# Shaping a minibinder against an Aspergillus CS domain-containing protein

The surface this binder covers is a patchwork. It includes a helical stretch rich in hydrophobic and aromatic side chains, acidic residues at either end of that stretch, and neighbouring loops and strands. It belongs to a CS domain-containing protein from Aspergillus, and the sequence used here may be a single domain of it.

Target sequence: MSTLPRILWSQTAHNQDHNQNCITMVLQGDKILPSDITLTPTSFSLNGEKCACSFELYDEINHMQPSYEFDGGWLVVKVPKKSLSGLYWPTLTREQLPFIVTDFNRTVEVDDQDIISLEWFNSDSHHQL

Starting binder, 66 residues in three helices: SELEEKKNKYILLQLILIRKYYKKGNEEKIKEIIEVSVKYIQKNFGSDYSDEELEERFYKVVRRLQ

Predicted complex (target, then binder):
Amino acid sequence: MSTLPRILWSQTAHNQDHNQNCITMVLQGDKILPSDITLTPTSFSLNGEKCACSFELYDEINHMQPSYEFDGGWLVVKVPKKSLSGLYWPTLTREQLPFIVTDFNRTVEVDDQDIISLEWFNSDSHHQL
Amino acid sequence: SELEEKKNKYILLQLILIRKYYKKGNEEKIKEIIEVSVKYIQKNFGSDYSDEELEERFYKVVRRLQ
């Protein structure tokens, strides 16, 4: 019987720098090993002893260039995006999946101006109750 | 609400990226980010606002940047 992992994902984005255009996935699940992971240019698949899932990615990756390491007992998968456009992906997957959580706070330094900009975005001169 | 918090975190990420490209003077990338972001918000969080109003809110921020 396979369960779903929890996946915390993050990214970097940089125009023209491969090393700073990466997707990082922290796979929080029991007994996940690098050999359980299959990547294609557009998909991720995990087929482990205890955990399994698969999904289509938002955009293409350089699937032959993953790196794997363990951090805090979880397998961390890092893989370059194929595009060097410098755009953030809006989501990891083509469809929203409840076991995938975006880690906005771990991958991006937030400046005071960015918090102010969010306040400007949310401000509304004409409120209805 | 948890959904509203996720929406705001997503918007924050997009505004960070917009400011980065604003500093570089890359208006085409800013437009691209806004277009993608509006579609994502409507599909994944829903909104009481039209696409045009969401777009206007992003550009309101852009106009206020130094």
């Amino acid at each position: 019987m396979s369960t779903l992992p929890r996946i915390l994902w993050s990214q970097t984005a940089h125009n023209q720098d491969h090393n700073q255009n990466c997707i990082t996935m922290v796979l929080q699940g029991d007994k996940i090993l690098p050999s359980d992971i299959t990547l294609t240019p557009t998909s991720f698949s995990l087929n482990g002893e205890k955990c399994a899932c698969s999904f289509e990615l938002y955009d293409e990756i350089n699937h032959m260039q993953p790196s794997y390491e363990f951090d805090g007992g979880w397998l961390v998968v890092k893989v370059p995006k194929k595009s060097l456009s410098g755009l953030y992906w809006p989501t990891l997957t083509r469809e929203q999946l409840p076991f995938i959580v975006t880690d906005f706070n771990r991958t991006v330094e937030v400046d005071d101006q960015d918090i102010i900009s969010l306040e400007w975005f949310n401000s509304d001169s004409h409120h209805q109750l | 609400s948890e959904l509203e918090e996720k929406k705001n975190k997503y918007i924050l990420l997009q505004l960070i990226l917009i400011r980065k490209y604003y500093k570089k003077g890359n208006e085409e990338k800013i437009k691209e980010i806004i277009e993608v972001s509006v579609k994502y918000i409507q599909k994944n969080f829903g909104s009481d606002y039209s696409d045009e109003e969401l777009e206007e809110r992003f550009y309101k921020v852009v106009r206020r940047l130094q």

Every structure and outcome here is a prediction, with no measured affinity behind it.

At the start, binder helix 1 lies across target residues including Phe104, Asp114 and Leu118. Helix 2 meets the target loop at Pro90 and Thr91, and helix 3 covers target Trp120 and Phe121. Each mutant is made from the working design, the best so far, and is compared with it.

## I16V

Does it matter if helix 1 loses one carbon through I16V? The mutant ranks about level with the working design, which stays as it is. Binder Ile16 rests against target Val108 and Asp114, whereas valine keeps only Asp114, and binder Arg19 stops packing against target Asp111. Neither lost contact seems to count for much here.

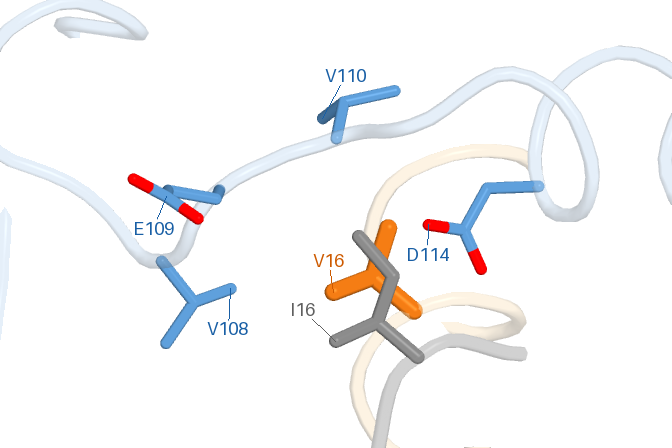
The I16V site, with the old side chain in gray, the new one in orange and target Val108, Glu109, Val110 and Asp114 in blue. Here and below, any dashes link polar atoms that lie close in one sampled model; the discussion ignores those that don't recur across predictions.

## K29M and N44Q

What happens when helix 2 takes K29M and N44Q together? Computed binding goes up, and this becomes the working design. Binder Lys29 only grazes target Leu87, while Met29 settles against Pro90, a nonpolar ring suited to methionine. Binder Asn44 hardly reaches target Gln96, but the longer Gln44 hydrogen-bonds to the backbone of Pro98. Binder Ile16 also gains contact with target Val110. Either mutation, or both, could be responsible.

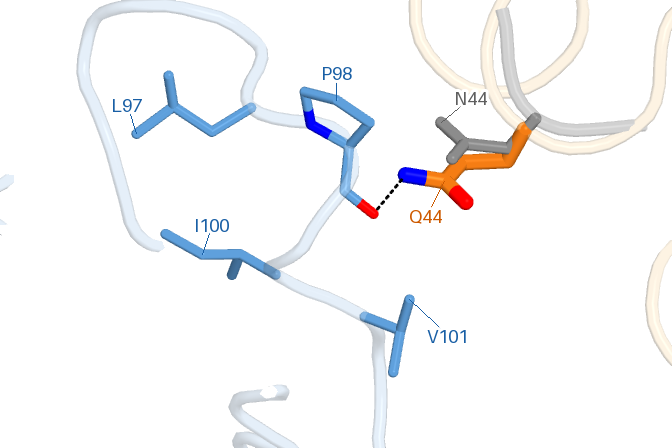
N44Q near target Leu97, Pro98, Ile100 and Val101, with the old binder laid onto the new pose.

## V61A

How does helix 3 respond to V61A? The mutant scores far below the working design. Binder Val61 nestles among target Ser117, Trp120 and Phe121, while alanine merely brushes Trp120. Binder Leu12, Tyr40 and Leu65 each lose a contact too. Removing two methyl groups probably leaves a hollow beside the aromatic rings.

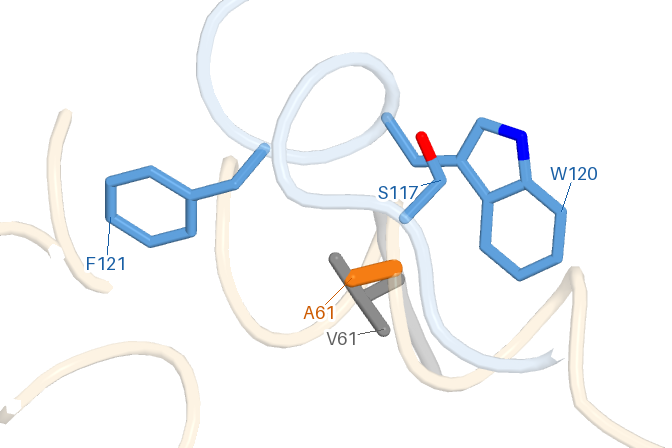
V61A beside target Ser117, Trp120 and Phe121.

## R19K

Can one positive residue replace another in helix 1, as in R19K? The swap is predicted to be tolerated, with no real gain, and is not kept. Like Arg19, the binder's lysine forms salt bridges with target Asp111 and Asp114. It gives up arginine's packing against Asp111 and Gln113, and binder Leu65 also leaves Gln113. Charge pairing therefore looks like the main job at this position.

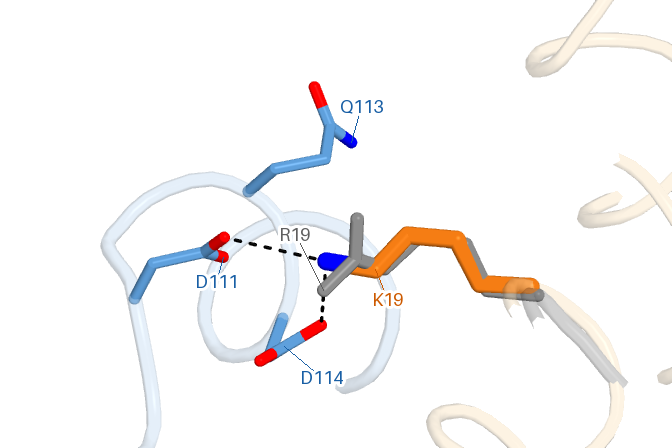
R19K with target Asp111, Gln113 and Asp114.

## I33V

What does I33V, a small trim in helix 2, do? The mutant ranks higher and becomes the working design. Both isoleucine and valine lie against target Pro90, and binder Glu32 now joins them. The smaller side chain may let the helix sit more comfortably on the loop, though the contacts offer only a thin explanation.

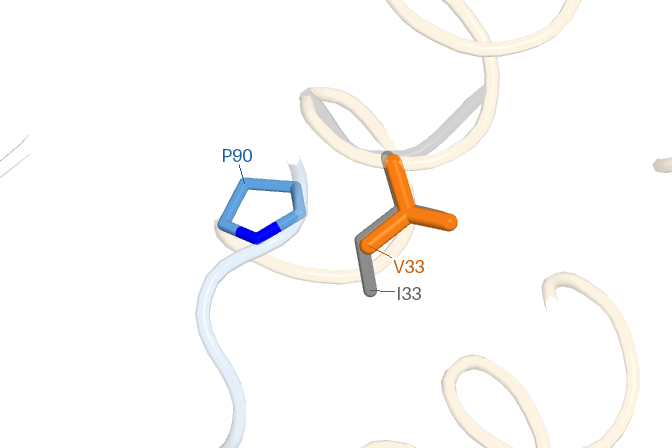
I33V next to target Pro90.

## L13Q and K20R

Where does the pair L13Q and K20R, both in helix 1, leave the design? Computed binding goes down sharply. Binder Leu13 only skims target Thr102 and Val108, while Gln13 presses against Val108. Binder Arg20 keeps lysine's contact with target Tyr88, adding hydrogen bonds to Tyr88 and the Glu109 backbone and a salt bridge with Asp114.

Other helix 1 residues gain contacts too, but binder Leu12 comes away from target Val110 and Asp114, and binder Asn8 loses its hydrogen bond to target Asn122. The new interactions may come at the price of a poorer fit for the helix, although the two mutations cannot be judged separately.

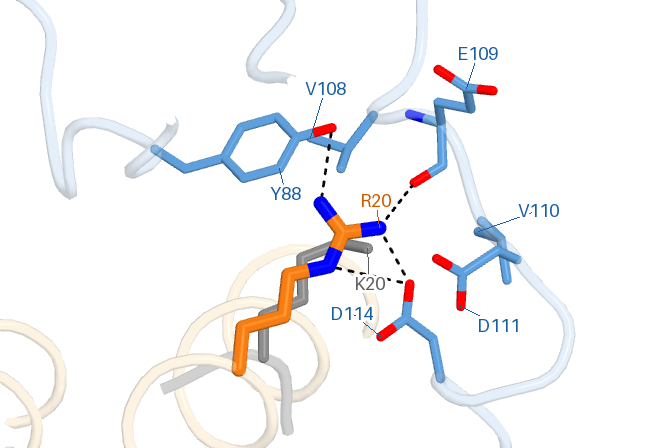
K20R among target Tyr88, Glu109, Asp111 and Asp114.

## Y40M

Is methionine a match for tyrosine in helix 2? Y40M is predicted to be damaging. Binder Tyr40 leans on target Gln96 and hydrogen-bonds to the Thr102 backbone. Methionine, lacking both ring and hydroxyl, contacts Pro90 instead. Binder Tyr10 and Glu32 also part from target Phe104 and Pro90, respectively. The tyrosine plausibly fastens this helix to the target strand.

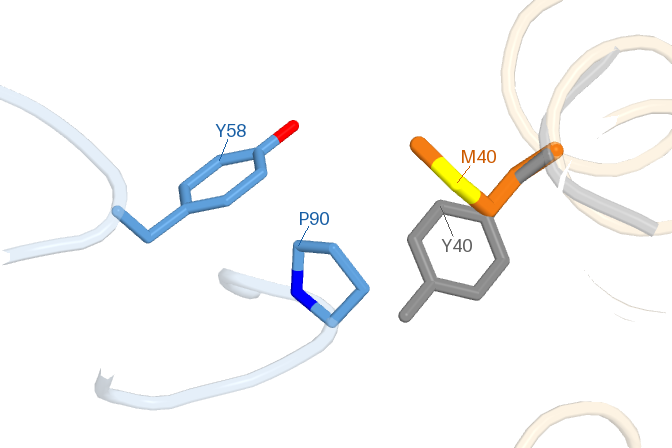
Y40M with target Tyr58 and Pro90, the old binder superimposed on the new pose.

## L65T

How much does L65T, at the tip of helix 3, matter? The mutant scores below the working design. Binder Leu65 touches target Gln113, whereas the shorter, more polar threonine finds no lasting partner. Binder Arg19 also loses its packing against target Asp111. Leucine's reach may help, but both contacts also disappear in tolerated mutants, so they do not fully explain the drop.

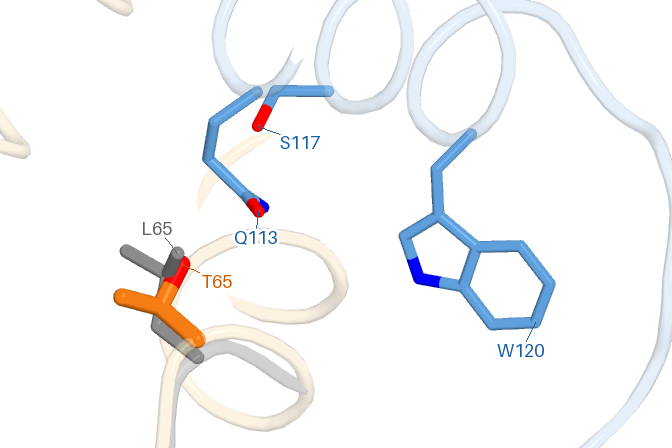
L65T near target Gln113, Ser117 and Trp120.

## L17I

What if L17I moves the branch point of a helix 1 side chain? The mutation is predicted to be advantageous and joins the working design. Either isomer sits against target Tyr88. Elsewhere, binder Gln14 gains a hydrogen bond to the backbone of target Pro90, while binder Glu32 leaves that proline. The new shape may adjust how the helix meets the loop, allowing a neighbour to bond.

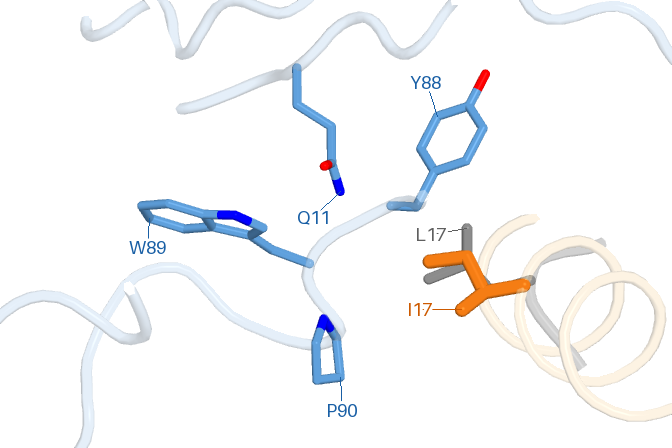
L17I with target Gln11, Tyr88, Trp89 and Pro90.

## Y40F and R64M

What comes of making helices 2 and 3 less polar with Y40F and R64M? This mutant ranks lower. Binder Phe40 still meets target Gln96 but loses tyrosine's contact with Val101 and its hydrogen bond to the Thr102 backbone. The bond from binder Gln44 to target Pro98 goes as well. Binder Met64 lies on target Trp120, as arginine does. A role for the missing hydroxyl would agree with Y40M, but R64M may share the blame.

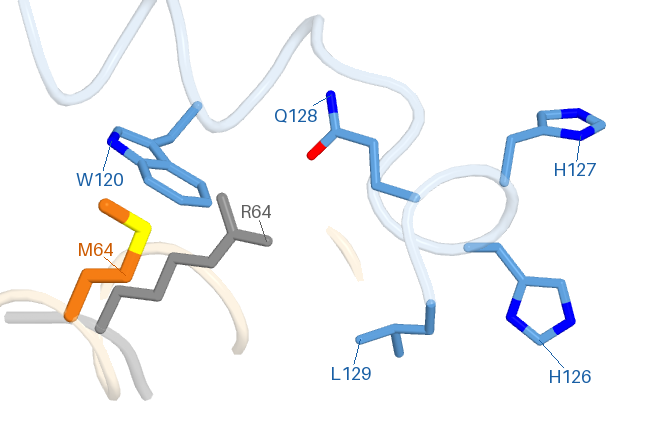
R64M beside target Trp120, His126, His127, Gln128 and Leu129.

## L15Y

How does the aromatic ring of L15Y fare in the middle of helix 1? The mutant ranks far lower. Binder Leu15 fits against target Ser117 and Leu118. Tyrosine contacts Asp114 and Ser117, even hydrogen-bonding to the serine, but lets go of Leu118. Despite some gains elsewhere, binder Arg19 and Leu65 both lose target Gln113. The ring is probably too bulky to lie neatly along the target helix.

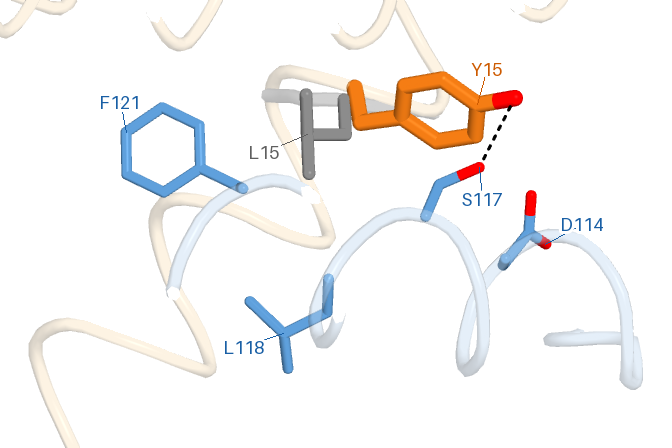
L15Y with target Asp114, Ser117, Leu118 and Phe121.

## L12Y and V36I

Which way do two enlargements, L12Y in helix 1 and V36I in helix 2, move the design? Computed binding goes down. Binder Leu12 sits among target Val110, Asp114 and Leu118, and tyrosine trades them all for Ile116. Binder Ile36 keeps valine's contact with target Thr91 and its backbone hydrogen bond to Gln96, and adds Pro90.

Along helix 1, Asn8 loses target Asn122, Leu15 loses target Leu118, and Arg19 loses its salt bridge with target Asp111. That pattern casts suspicion on L12Y, although this mutant does not isolate it.

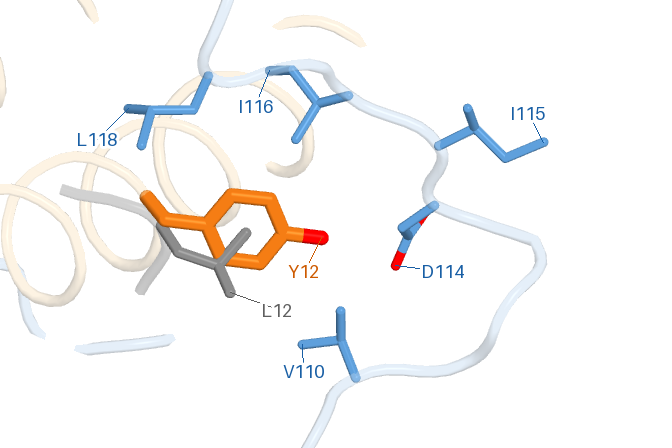
L12Y amid target Val110, Asp114, Ile115, Ile116 and Leu118.

## K43H

Does K43H, in helix 2, shift the ranking? Computed binding is essentially unchanged, and the lysine stays. Binder Lys43 makes only glancing contact with target Gln96 and Pro98, while histidine rests against Pro98. An added contact at what seems to be the rim of the interface need not bring a gain.

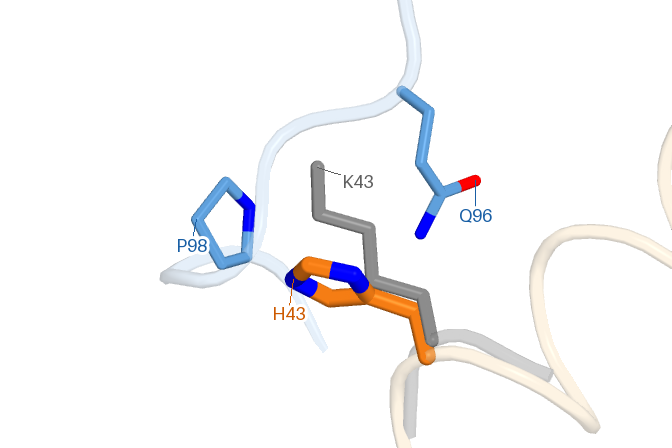
K43H near target Gln96 and Pro98.

## V36H

And what about a histidine earlier in helix 2, through V36H? The mutant scores below the working design. Both residues touch target Thr91, but the backbone hydrogen bond between binder Val36 and target Gln96 is lost. The larger, more polar ring may prevent the close approach that this bond requires.

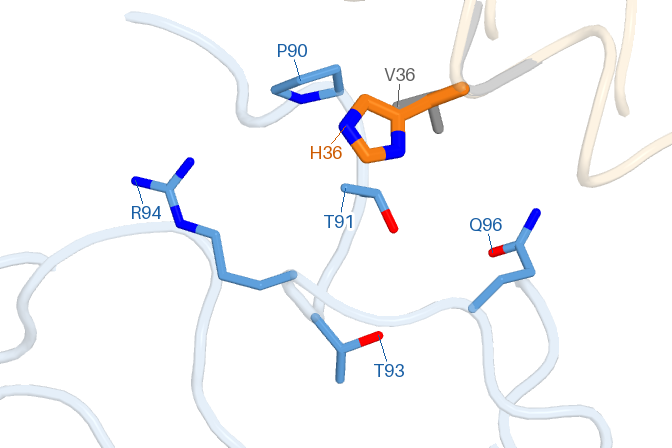
V36H with target Pro90, Thr91, Arg94 and Gln96.

## R19H

What follows when R19H puts histidine into helix 1? The mutation is predicted to be damaging. Binder His19 contacts target Ile115 and Ile116 in place of Asp111 and Gln113, and arginine's salt bridges with Asp111 and Asp114 vanish. Histidine is shorter and mostly uncharged at neutral pH. Since lysine is tolerated, this position appears to need a positive charge on a long side chain.

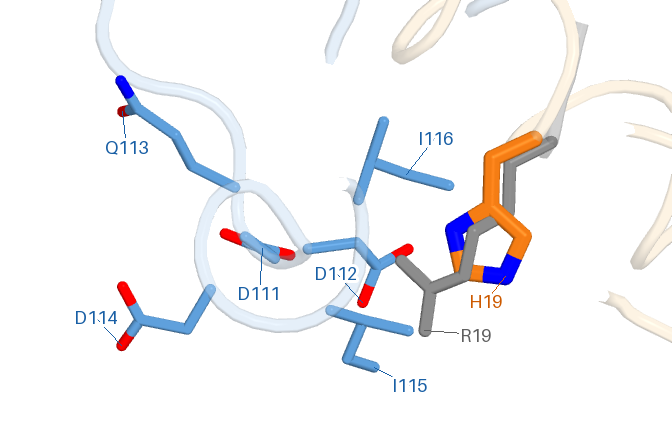
R19H alongside the target stretch from Asp111 to Ile116.

## V61I

What is the effect of one extra carbon in helix 3, from V61I? Computed binding goes down steeply. Binder Ile61 touches the same target residues as valine, Ser117, Trp120 and Phe121. Binder Leu65 loses target Gln113, but that also happens with the tolerated R19K, so the contacts alone do not explain the fall. Taken with V61A, the result suggests a site closely matched to valine's size.

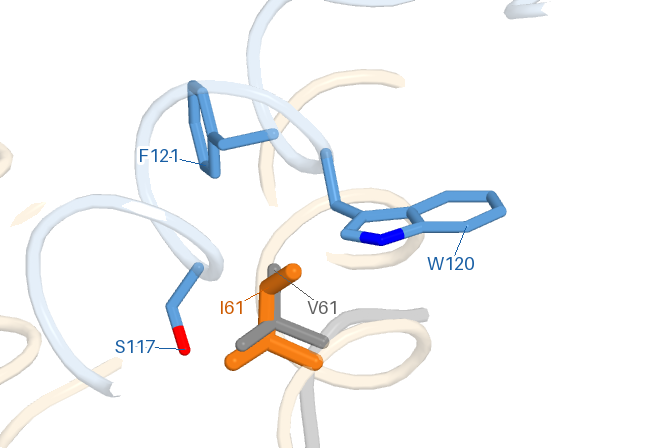
V61I against target Ser117, Trp120 and Phe121.

## L12N

How does L12N, a polar replacement of similar size in helix 1, compare? It ranks lower than the working design. Leucine's packing with target Val110, Asp114 and Leu118 dwindles to faint contact, and binder Asn8, Leu15 and Leu65 lose target Asn122, Leu118 and Gln113, respectively. An amide probably suits this largely greasy patch poorly. Together with the mutant containing L12Y, this points to a medium-sized aliphatic residue here.

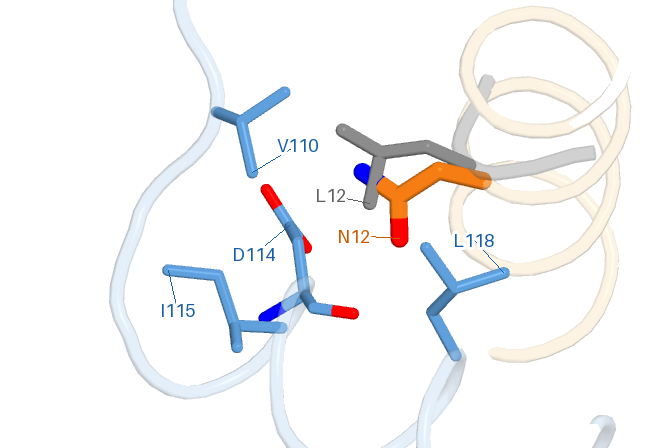
L12N among target Val110, Asp114, Ile115 and Leu118.

## R57N and R64H

What happens when R57N and R64H replace two arginines in helix 3? The mutant scores far below the working design. Binder Arg57 lies on target Phe121, hydrogen-bonds to the backbones of Phe121 and Ser123, and pairs with Asp124. The short, neutral asparagine keeps only the packing. Binder His64 retains arginine's contact with target Trp120 and adds a hydrogen bond to it.

In helix 1, Leu12 and Leu15 lose target Leu118, and Asn8 loses target Asn122. The loss of Arg57's polar network is a plausible cause, but neither mutation is tested alone.

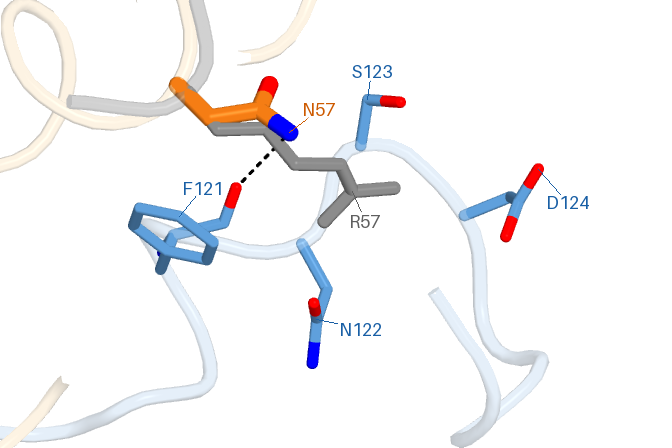
R57N with target Phe121, Asn122, Ser123 and Asp124.

## The design with L17I, K29M, I33V and N44Q

The best design overall is the working design reached with L17I, which also carries K29M, N44Q and I33V. It ranks far higher than the starting binder, and its interface is predicted with confidence.

Final sequence: SELEEKKNKYILLQLIIIRKYYKKGNEEMIKEVIEVSVKYIQKQFGSDYSDEELEERFYKVVRRLQ

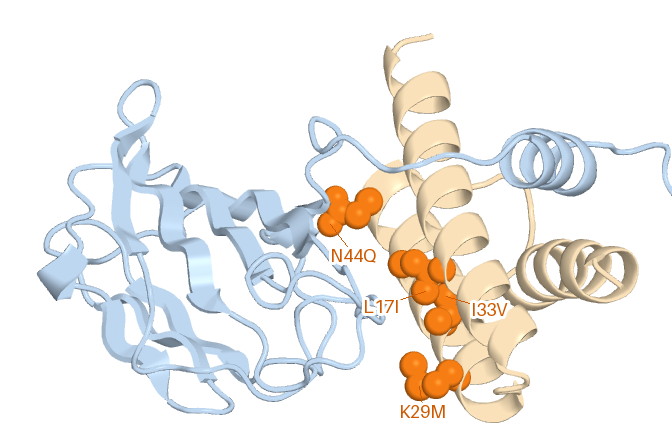
The whole final complex, with the target in pale blue, the binder in pale orange and the side chains that differ from the start as orange spheres.

What, then, does this target want from a binder? Along its helical stretch, the predictions favor closely fitted aliphatic side chains: leucine at binder positions 12 and 15 against target Leu118, valine at 61 against target Trp120 and Phe121, and leucine at 65 by target Gln113. For target Asp111 and Asp114, they favor arginine or lysine at binder position 19. Binder Arg57, facing target Asp124, also seems worth keeping, though that evidence comes from a double mutant.

Over the target's loops and strands, they favor isoleucine at binder position 17 against target Tyr88, valines at 33 and 36 by target Pro90 and Thr91, and tyrosine at 40 to reach the target's Thr102 backbone. Binder Met29 and Gln44 are favored as a pair, while binder positions 16 and 43 allow some latitude.

The predictions argue against resizing binder Val61, putting rings at 15 or 36 and probably 12, placing short polar residues at 12 or 65, replacing Tyr40, or removing the charge at 19. They favor preserving the existing fit over adding hydrogen bonds that disturb it.